# Mutations in an antibody Fv modelled against an HTH arsR-type domain-containing protein

Target, an HTH arsR-type domain-containing protein from the TACK group: MIEQINQIIKSLRECDRKIISFIYANGGQVYEKDIRNQLDEPRTTVWRTIKRLEEKGIITVRKEGNQNVIVLIVNHND

Starting Fv, numbered sequentially along each chain: VH: QVQLVQSGAEVKKPGASVKVSCRASGYTFPGISDSWVRQAPGQGLEWMGWIKLEDGSTDYSQKLQGRVTMTTDTSTNTVYMELRTLQSDDTAVYYCARGFQYEDGGYIVNQLGVWGQGTTVTVSS VL: DVVMTQSPLSLPVTLGQPASISCRSSQSLVRSNGNNYLNWFQQGPGQSPRRLIYKGSNRFSGVPDRFSGSGSGTDFTLKISRVEAEDVGVYYCMQSSQSRVTFGGGTKVEIK

Structure prediction before any mutation:
């Protein structure tokens, strides 16, 4: 399990890994704006990363008012 | 869902050492550092140091330099803090806190996000 | 190491009224990128600390909007617009502008 997840993480782009690490360190959930503000990443880079991670099932996006909340999902085998 | 689980309470005599563990749920990500923070009874928070999980690099508070050692076991996603030559004023709750370190621009930024439940260490004769 | 000084040490407040906590650092917390590396934490009775504010003024996800941070450089303020019973606890500022992190001495918020 750890090895499978590490392989997925190693296959990601460096900016994707940075953003996942940031979400993880913040307890698994952040506002999208916090990614831009804390990591000084361009809006388009963050948006593309969120789409890639969502497509891979690593994160989900929840709307909270006018804010996007990025939630880290960990798929575990039972 | 991200949780840090620390080892149980310890009672030690002056002069002994204590080693507290902190294990994270899930997997290891690049850029993660863990800090240790202690809190004596009725007192504020005192930062002890950080360790970067990726390469084992550390920085310790000036007060504790020479008495504290932090190590990692990345295979189990666990960080250890050892404090040597214990005295009664080392009686405290010891917290691990997971932070994010970013290497860009030559600046180290340590944000303490997720905290463990704390480990009470009592030093008494 | 950077010295962080909080005031007041104790802050009794009436439910529903505002509270204001001051934090002062011995050095500027602004880095060359223009950011202020000042954080606020809350520790409820018998609980681990939890995060509230980063970079002086940004709330973490899940933090109620009655909490706000302001200030720059060496002088920072945490405000609670209307104190609720769950806001009881000790509040700490923390600088993260250097490798070695330091905390303020804490401000105990109590309901009077």
């Amino acid at each position: 399990m750890i090895e499978q997840i590490n392989q997925i993480i190693k296959s990601l782009r460096e900016c994707d890994r940075k953003i996942i690490s940031f979400i993880y360190a913040n307890g698994g959930q952040v506002y999208e704006k916090d990614i831009r503000n804390q990591l000084d990443e361009p809006r388009t880079t963050v948006w593309r990363t969120i789409k890639r991670l969502e497509e891979k099932g690593i994160i989900t996006v929840r709307k909270e008012g006018n804010q996007n909340v990025i939630v880290l999902i960990v798929n575990h085998n039972d | 869902q991200v949780q840090l689980v620390q080892s149980g309470a310890e009672v030690k005599k002056p002069g002994a050492s204590v080693k507290v563990s902190c294990r994270a749920s899930g997997y290891t990500f690049p850029g993660i550092s863990d800090s240790w923070v202690r809190q004596a009874p009725g007192q504020g928070l005192e930062w002890m140091g950080w360790i970067k999980l990726e390469d084992g690099s550390t920085d310790y508070s000036q007060k504790l330099q020479g008495r504290v050692t932090m190590t990692t076991d990345t295979s189990t996603n666990t960080v250890y803090m050892e404090l040597r030559t214990l005295q009664s004023d080392d009686t405290a709750v010891y917290y691990c806190a997971r932070g994010f370190q970013y290497e860009d621009g030559g600046y180290i930024v340590n944000q303490l996000g997720v905290w463990g439940q704390g480990t009470t260490v009592t030093v008494s004769s | 190491d950077v010295v962080m000084t909080q005031s007041p040490l104790s802050l009794p407040v009436t439910l529903g009224q505002p509270a204001s906590i001051s934090c002062r650092s011995s050095q500027s917390l602004v880095r060359s990128n223009g950011n202020n590396y000042l954080n606020w934490f809350q520790q409820g009775p018998g609980q681990s600390p939890r995060r509230l504010i980063y970079k002086g003024s940004n709330r973490f996800s899940g933090v109620p909007d009655r909490f706000s941070g302001s200030g720059s450089g060496t002088d920072f303020t945490l405000k609670i617009s209307r104190v609720e019973a769950e806001d009881v606890g000790v509040y700490y500022c923390m600088q993260s502008s250097q490798s070695r992190v330091t905390f303020g001495g804490g401000t105990k918020v109590e309901i009077k």

All structures and binding effects described here were inferred by computation rather than observed.

## Leucine in place of heavy Tyr27

Leucine in place of heavy Tyr27 left predicted binding level with the parent, here the starting Fv. In CDR-H1, tyrosine had rested on target Ile5; leucine also reached target Ile2 and Val74. Either side chain seemed to suit this hydrophobic patch, and tyrosine was kept.

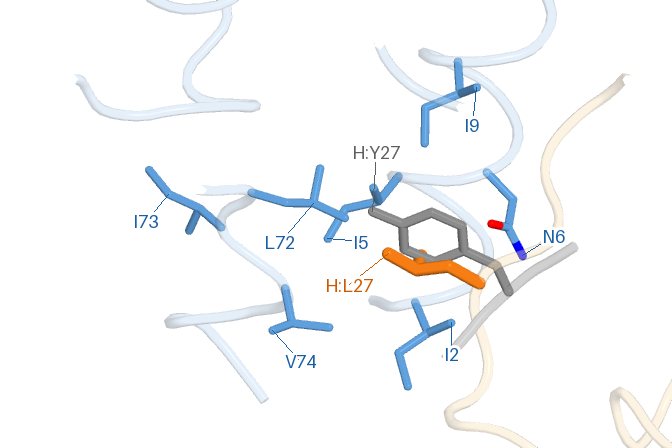
Leucine in place of heavy Tyr27 near target Ile2, Ile5 and Val74, with the old side chain gray, the new one orange and target residues blue. Dashes in these pictures mark polar contacts in a single prediction; only those that persist from model to model count as bonds in the text.

## Isoleucine in place of heavy Thr28, tyrosine in place of heavy Gly31

Isoleucine at heavy 28 with tyrosine at heavy 31 appeared to improve predicted binding. Neither original CDR-H1 residue had made steady contact. Ile28 only grazed target Asn6, whereas Tyr31 hydrogen-bonded to target Glu14 and lay against it, Arg17, Lys18 and Ser21. A ring with a polar tip suits such long, charged side chains, although the mutations were not tested separately. This candidate became the parent.

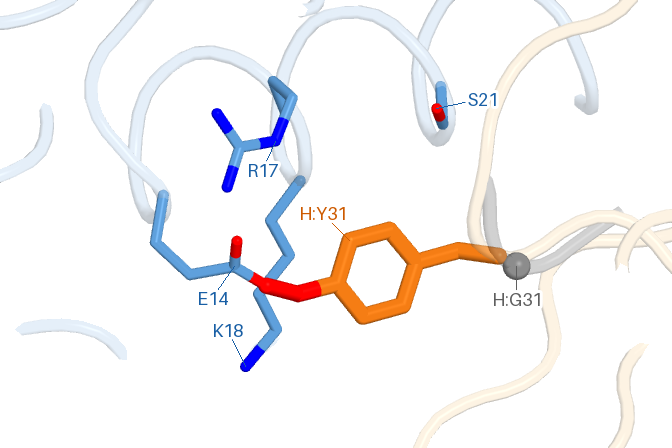
Tyrosine in place of heavy Gly31, with target Glu14, Arg17, Lys18 and Ser21.

## Arginine in place of heavy Gly99

There was reason to expect weaker binding with arginine in place of heavy Gly99. The CDR-H3 glycine had brushed target Ala25, but arginine found no steady partner. Contacts formed elsewhere with target Ala25 and Gly27, while heavy Pro30, Tyr31 and Gln111 lost theirs with target Ser21, Lys18 and Gln38, respectively. The bulk may have shifted the loops, and glycine stayed.

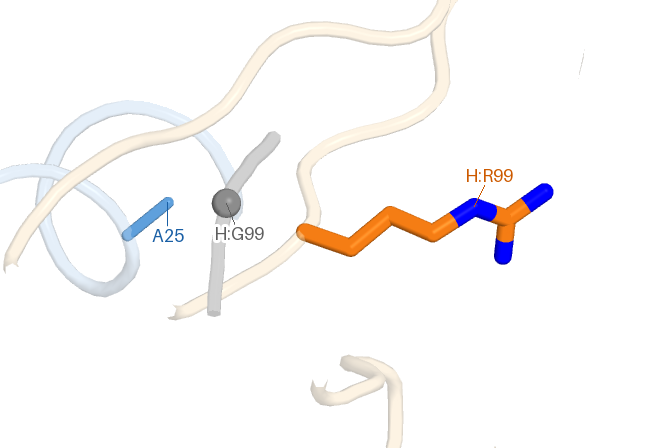
Arginine in place of heavy Gly99, with target Ala25.

## Lysine in place of heavy Pro30, glycine in place of heavy Tyr31

With lysine at heavy 30 and glycine at heavy 31, binding was predicted to go down. Lysine kept the backbone hydrogen bond to target Ser21 but not proline's packing on target Ile9 and Arg17. Glycine gave up all the tyrosine's contacts. Either loss could have contributed, as could a positive charge near target Arg17. Both mutations were discarded.

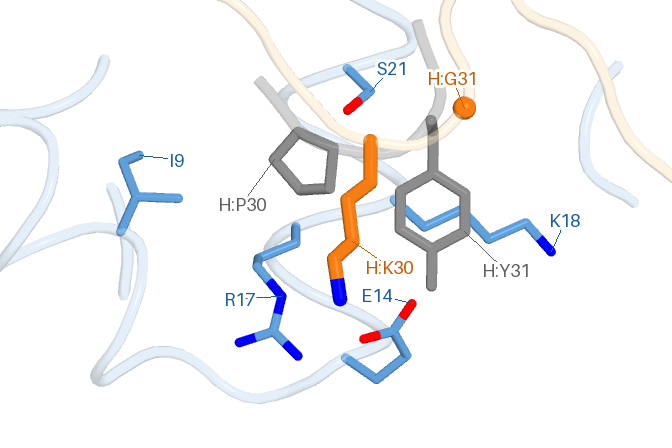
Lysine and glycine in place of heavy Pro30 and Tyr31, with target Ile9, Glu14, Arg17 and Ser21.

## Asparagine in place of light Ser61

With asparagine in place of light Ser61, the binder's modelled hold was about the same. Both small polar residues leaned on target Tyr31 from CDR-L2, so the added amide apparently offered little. Serine remained.

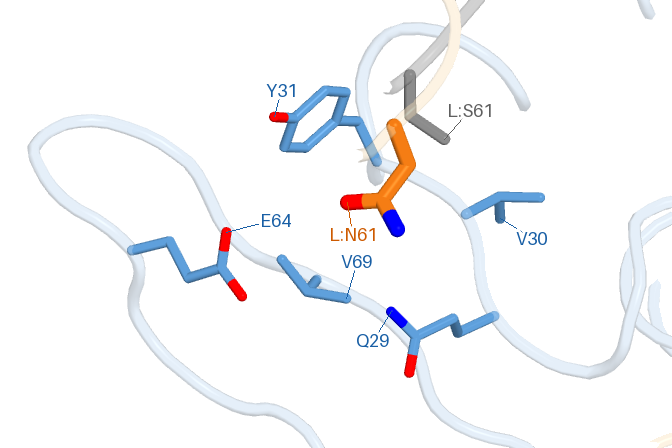
Asparagine in place of light Ser61, with target Gln29 and Tyr31.

## Valine in place of heavy Ile32

Valine in place of heavy Ile32 left predicted binding essentially flat. The shorter CDR-H1 side chain still met target Tyr24 but no longer reached target Ser21, suggesting some latitude in size here. Isoleucine was retained.

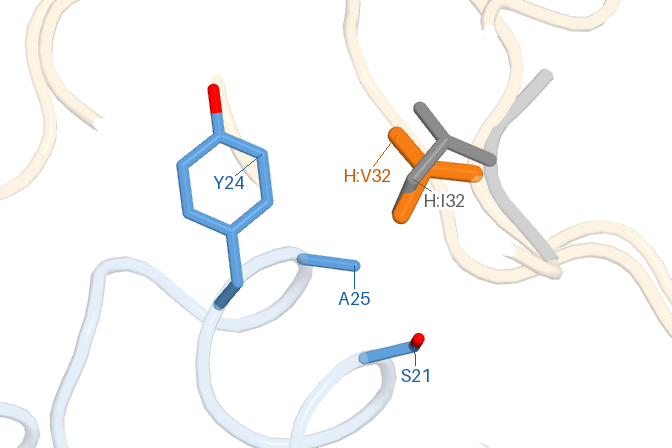
Valine in place of heavy Ile32, with target Ser21, Tyr24 and Ala25.

## Aspartate in place of heavy Phe100, leucine in place of heavy Gln111

Aspartate at heavy 100 with leucine at heavy 111 appeared to impair predicted binding severely. In the parent's CDR-H3, Phe100 had nestled among target Lys18, Ser21, Phe22 and Leu39, and Gln111 had hydrogen-bonded to target Gln38. The candidate could not be placed reliably on the target and was dropped. Aspartate plausibly suited the partly hydrophobic site poorly, and leucine's side chain cannot hydrogen-bond.

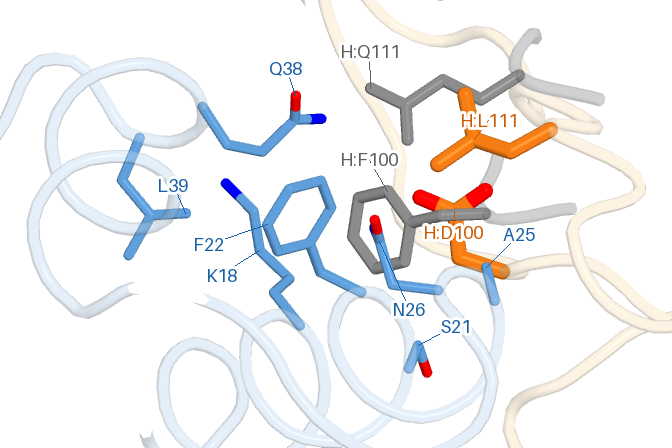
Aspartate and leucine in place of heavy Phe100 and Gln111, with target Phe22, Gln38 and Leu39.

## Lysine in place of heavy Tyr31, histidine in place of heavy Phe100

Much weaker binding was to be expected with lysine at heavy 31 and histidine at heavy 100. Both original rings had contacted target Lys18 and Ser21, and without them no dependable binding geometry emerged. Lysine may have been repelled by target Arg17 and Lys18, while histidine is smaller and more polar than phenylalanine. The parent stood.

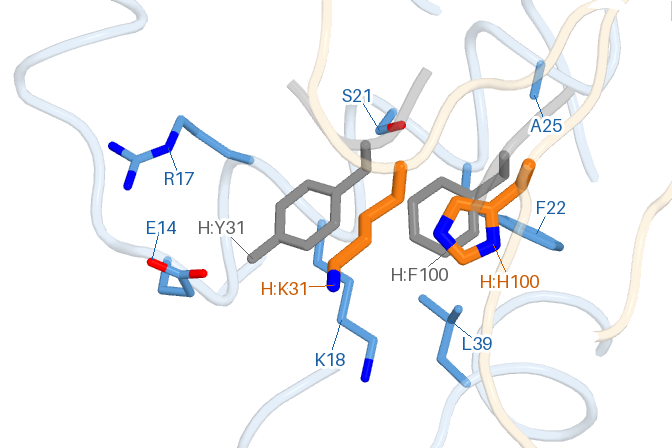
Lysine and histidine in place of heavy Tyr31 and Phe100, with target Glu14, Lys18 and Phe22.

## Glutamate in place of heavy Pro30

When glutamate was put in place of heavy Pro30, predicted binding went up. It traded proline's packing on target Ile9 and Arg17 for a salt bridge with Arg17, preserving the backbone hydrogen bond to target Ser21. Heavy Ile28 settled onto target Ser21 and Tyr24, while heavy Phe29 left target Ile9 and Ile20. Charge pairing probably helped, consistent with the earlier lysine candidate. Glutamate was carried forward.

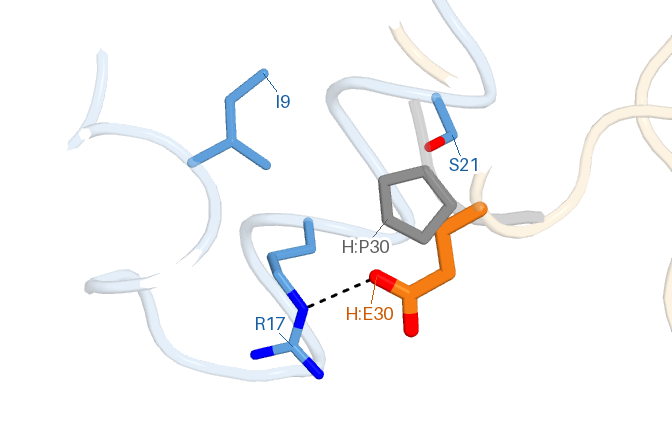
Glutamate in place of heavy Pro30, with target Ile9, Arg17 and Ser21.

## Methionine, leucine and lysine in place of heavy Gly26, Gly99 and Phe100

In the variant with heavy Met26, Leu99 and Lys100, the computed hold was far weaker. Gly26 had skimmed target Tyr24 and His76, and Gly99 target Ala25. The candidate's position on the target was too uncertain to assign contacts. Added bulk may have compounded the loss of the Phe100 ring, and none of the mutations was kept.

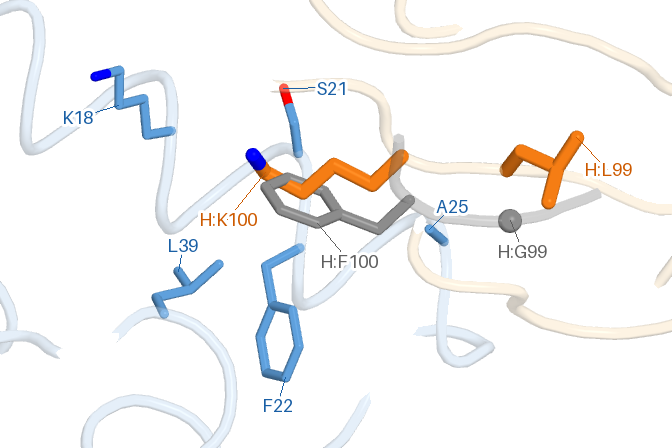
Leucine and lysine in place of heavy Gly99 and Phe100, with target Lys18, Phe22, Ala25 and Leu39.

## Leucine in place of heavy Val114, aspartate in place of light Ser61

Leucine at heavy 114 with aspartate at light 61 left predicted binding near the parent's. In CDR-H3, leucine pressed on target Ala25, which valine had only brushed. Aspartate added a hydrogen bond to serine's packing on target Tyr31 but sat near target Glu64, where repulsion may have offset any gain. Neither was adopted.

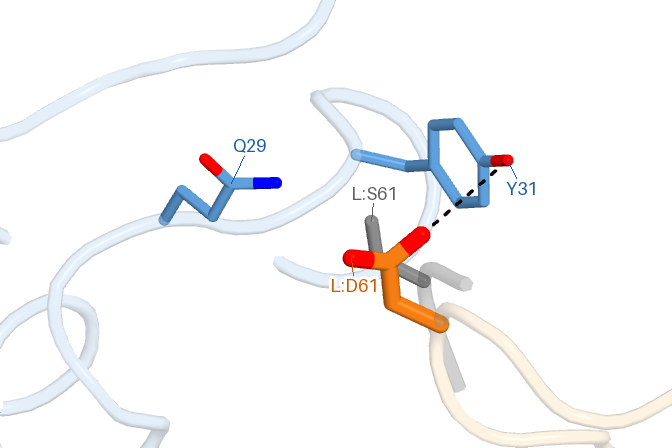
Aspartate in place of light Ser61, with target Gln29 and Tyr31.

## Asparagine in place of light Tyr54, isoleucine in place of light Phe60

Asparagine at light 54 with isoleucine at light 60 appeared to have little effect on predicted binding. The framework tyrosine had hydrogen-bonded to target Asp34 and covered Asp34 and Gln38. Asparagine engaged only Gln38, with a hydrogen bond that perhaps compensated. Both residues at position 60, in CDR-L2, made only glancing contact. The parent was unchanged.

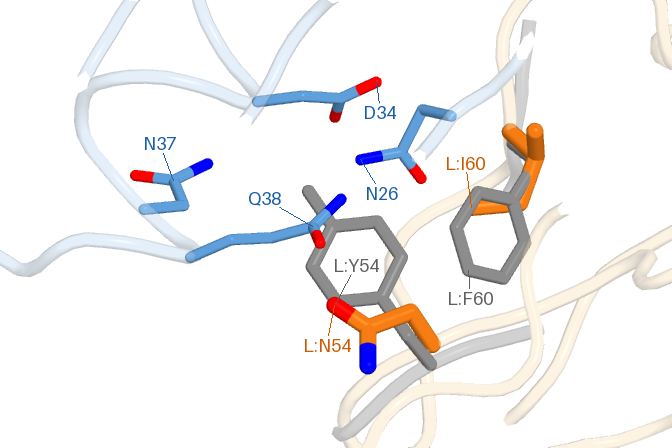
Asparagine and isoleucine in place of light Tyr54 and Phe60, with target Asp34 and Gln38.

## Aspartate in place of heavy Gln111, lysine in place of light Asn33

There was reason to expect stronger binding with aspartate at heavy 111 and lysine at light 33. Aspartate preserved the hydrogen bond to target Gln38, and the CDR-L1 lysine, like asparagine, only grazed target Asp40. These contacts did not explain the gain, though lysine's charge may have complemented Asp40. Elsewhere, the light Arg59 backbone hydrogen-bonded to target Lys33, and light Phe60 closed on target Asn26 and Asp34. Both mutations entered the parent.

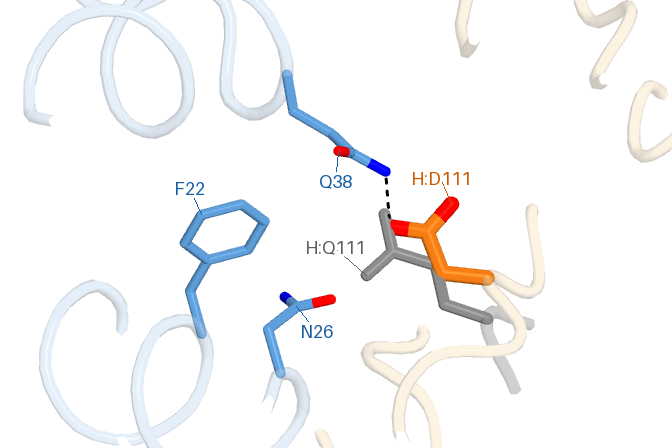
Aspartate in place of heavy Gln111, with target Phe22, Asn26 and Gln38.

## Alanine in place of heavy Gly113 and light Gly56, glycine in place of light Ser61

Once alanine was placed at heavy 113 and light 56, and glycine at light 61, predicted binding rose. Ala113, in CDR-H3, firmed up a marginal contact with target Asn26, while position 56, in CDR-L2, still had no steady partner. Ser61 had by now engaged target Val30, Tyr31 and Asp34; glycine kept only the backbone hydrogen bond to Asp34. With other packing also lost, the contacts did not readily explain the improvement. All three mutations were carried forward.

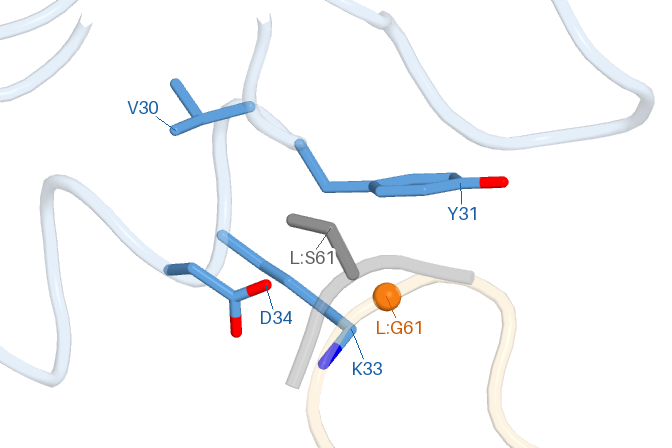
Glycine in place of light Ser61, with target Val30, Tyr31 and Asp34.

## Histidine in place of heavy Gly99, leucine in place of light Gly61

In the variant with heavy His99 and light Leu61, the modelled hold was weaker. Histidine, like glycine, scarcely met target Ala25. Leucine lay against target Gln29, Tyr31 and Val69 but lost the backbone hydrogen bond to target Asp34. Either larger side chain may have disturbed the fit, and both glycines stayed.

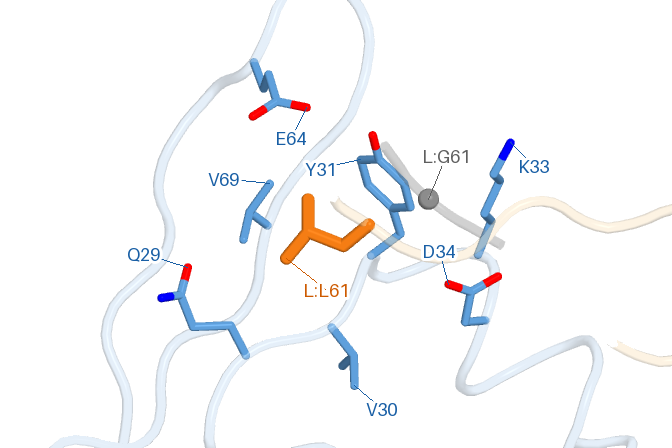
Leucine in place of light Gly61, with target Gln29, Tyr31, Asp34 and Val69.

## Glycine in place of heavy Tyr31, asparagine and serine in place of light Lys33 and Gly61

Restoring heavy Gly31, light Asn33 and light Ser61 sent predicted binding far below the parent's. Glycine lost tyrosine's hydrogen bond to target Glu14 and its packing on target Lys18 and Ser21. Asparagine only grazed target Asp40, which lysine had come to rest against. Serine touched target Tyr31 but lacked the backbone hydrogen bond to target Asp34. The losses could not be apportioned, and the reversions were rejected.

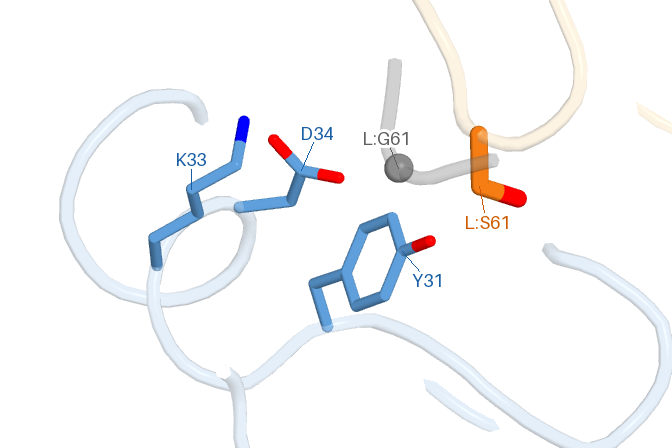
Serine in place of light Gly61, with target Tyr31, Lys33 and Asp34.

## The resulting design

The best design carried heavy Ile28, Glu30, Tyr31, Asp111 and Ala113 with light Lys33, Ala56 and Gly61. Its interface was modelled with confidence, and its predicted binding far exceeded that of the starting Fv.

Final sequence: VH: QVQLVQSGAEVKKPGASVKVSCRASGYIFEYISDSWVRQAPGQGLEWMGWIKLEDGSTDYSQKLQGRVTMTTDTSTNTVYMELRTLQSDDTAVYYCARGFQYEDGGYIVNDLAVWGQGTTVTVSS VL: DVVMTQSPLSLPVTLGQPASISCRSSQSLVRSKGNNYLNWFQQGPGQSPRRLIYKASNRFGGVPDRFSGSGSGTDFTLKISRVEAEDVGVYYCMQSSQSRVTFGGGTKVEIK

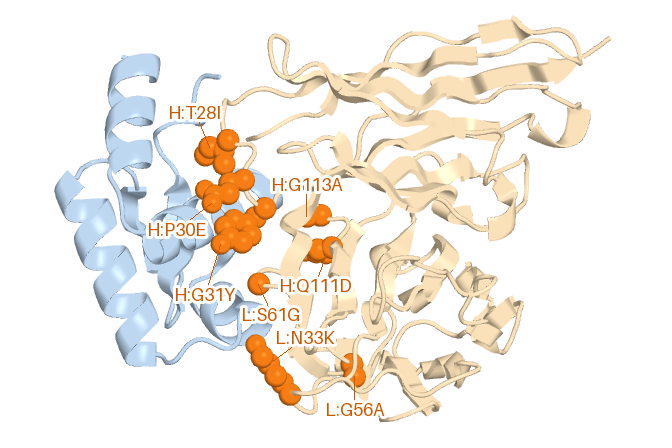
The final complex, with the target pale blue, the binder pale orange and side chains that differ from the start as orange spheres.

## What the predictions favored

The heavy chain carried the interface along the target helix running from Glu14 to Asn26. The predictions favored phenylalanine at heavy 100 against target Phe22 and Leu39, tyrosine at heavy 31 across target Glu14 and Lys18, and glutamate at heavy 30 opposite target Arg17, despite nearby Glu14. Aliphatic residues at heavy 28 and 32 covered target Tyr24, which heavy Arg98 hydrogen-bonded.

The light chain supplied mainly polar partners: Arg51 for target Asn26, Tyr54 for target Asp34, and Lys55 for target Asn37, Gln38 and Asp40, with light Lys33 also beside Asp40. Glycine at light 61 and alanine at heavy 113 were favored only as part of a combined change. Heavy 27 and 32 and light 54 tolerated the smaller residues tried.

The predictions argued against enlarging heavy Gly99, placing lysine near target Arg17 and Lys18, or removing the aromatic side chains of heavy Tyr31 and Phe100. Every candidate lacking Phe100 lost a reliable binding geometry, although each carried other mutations too.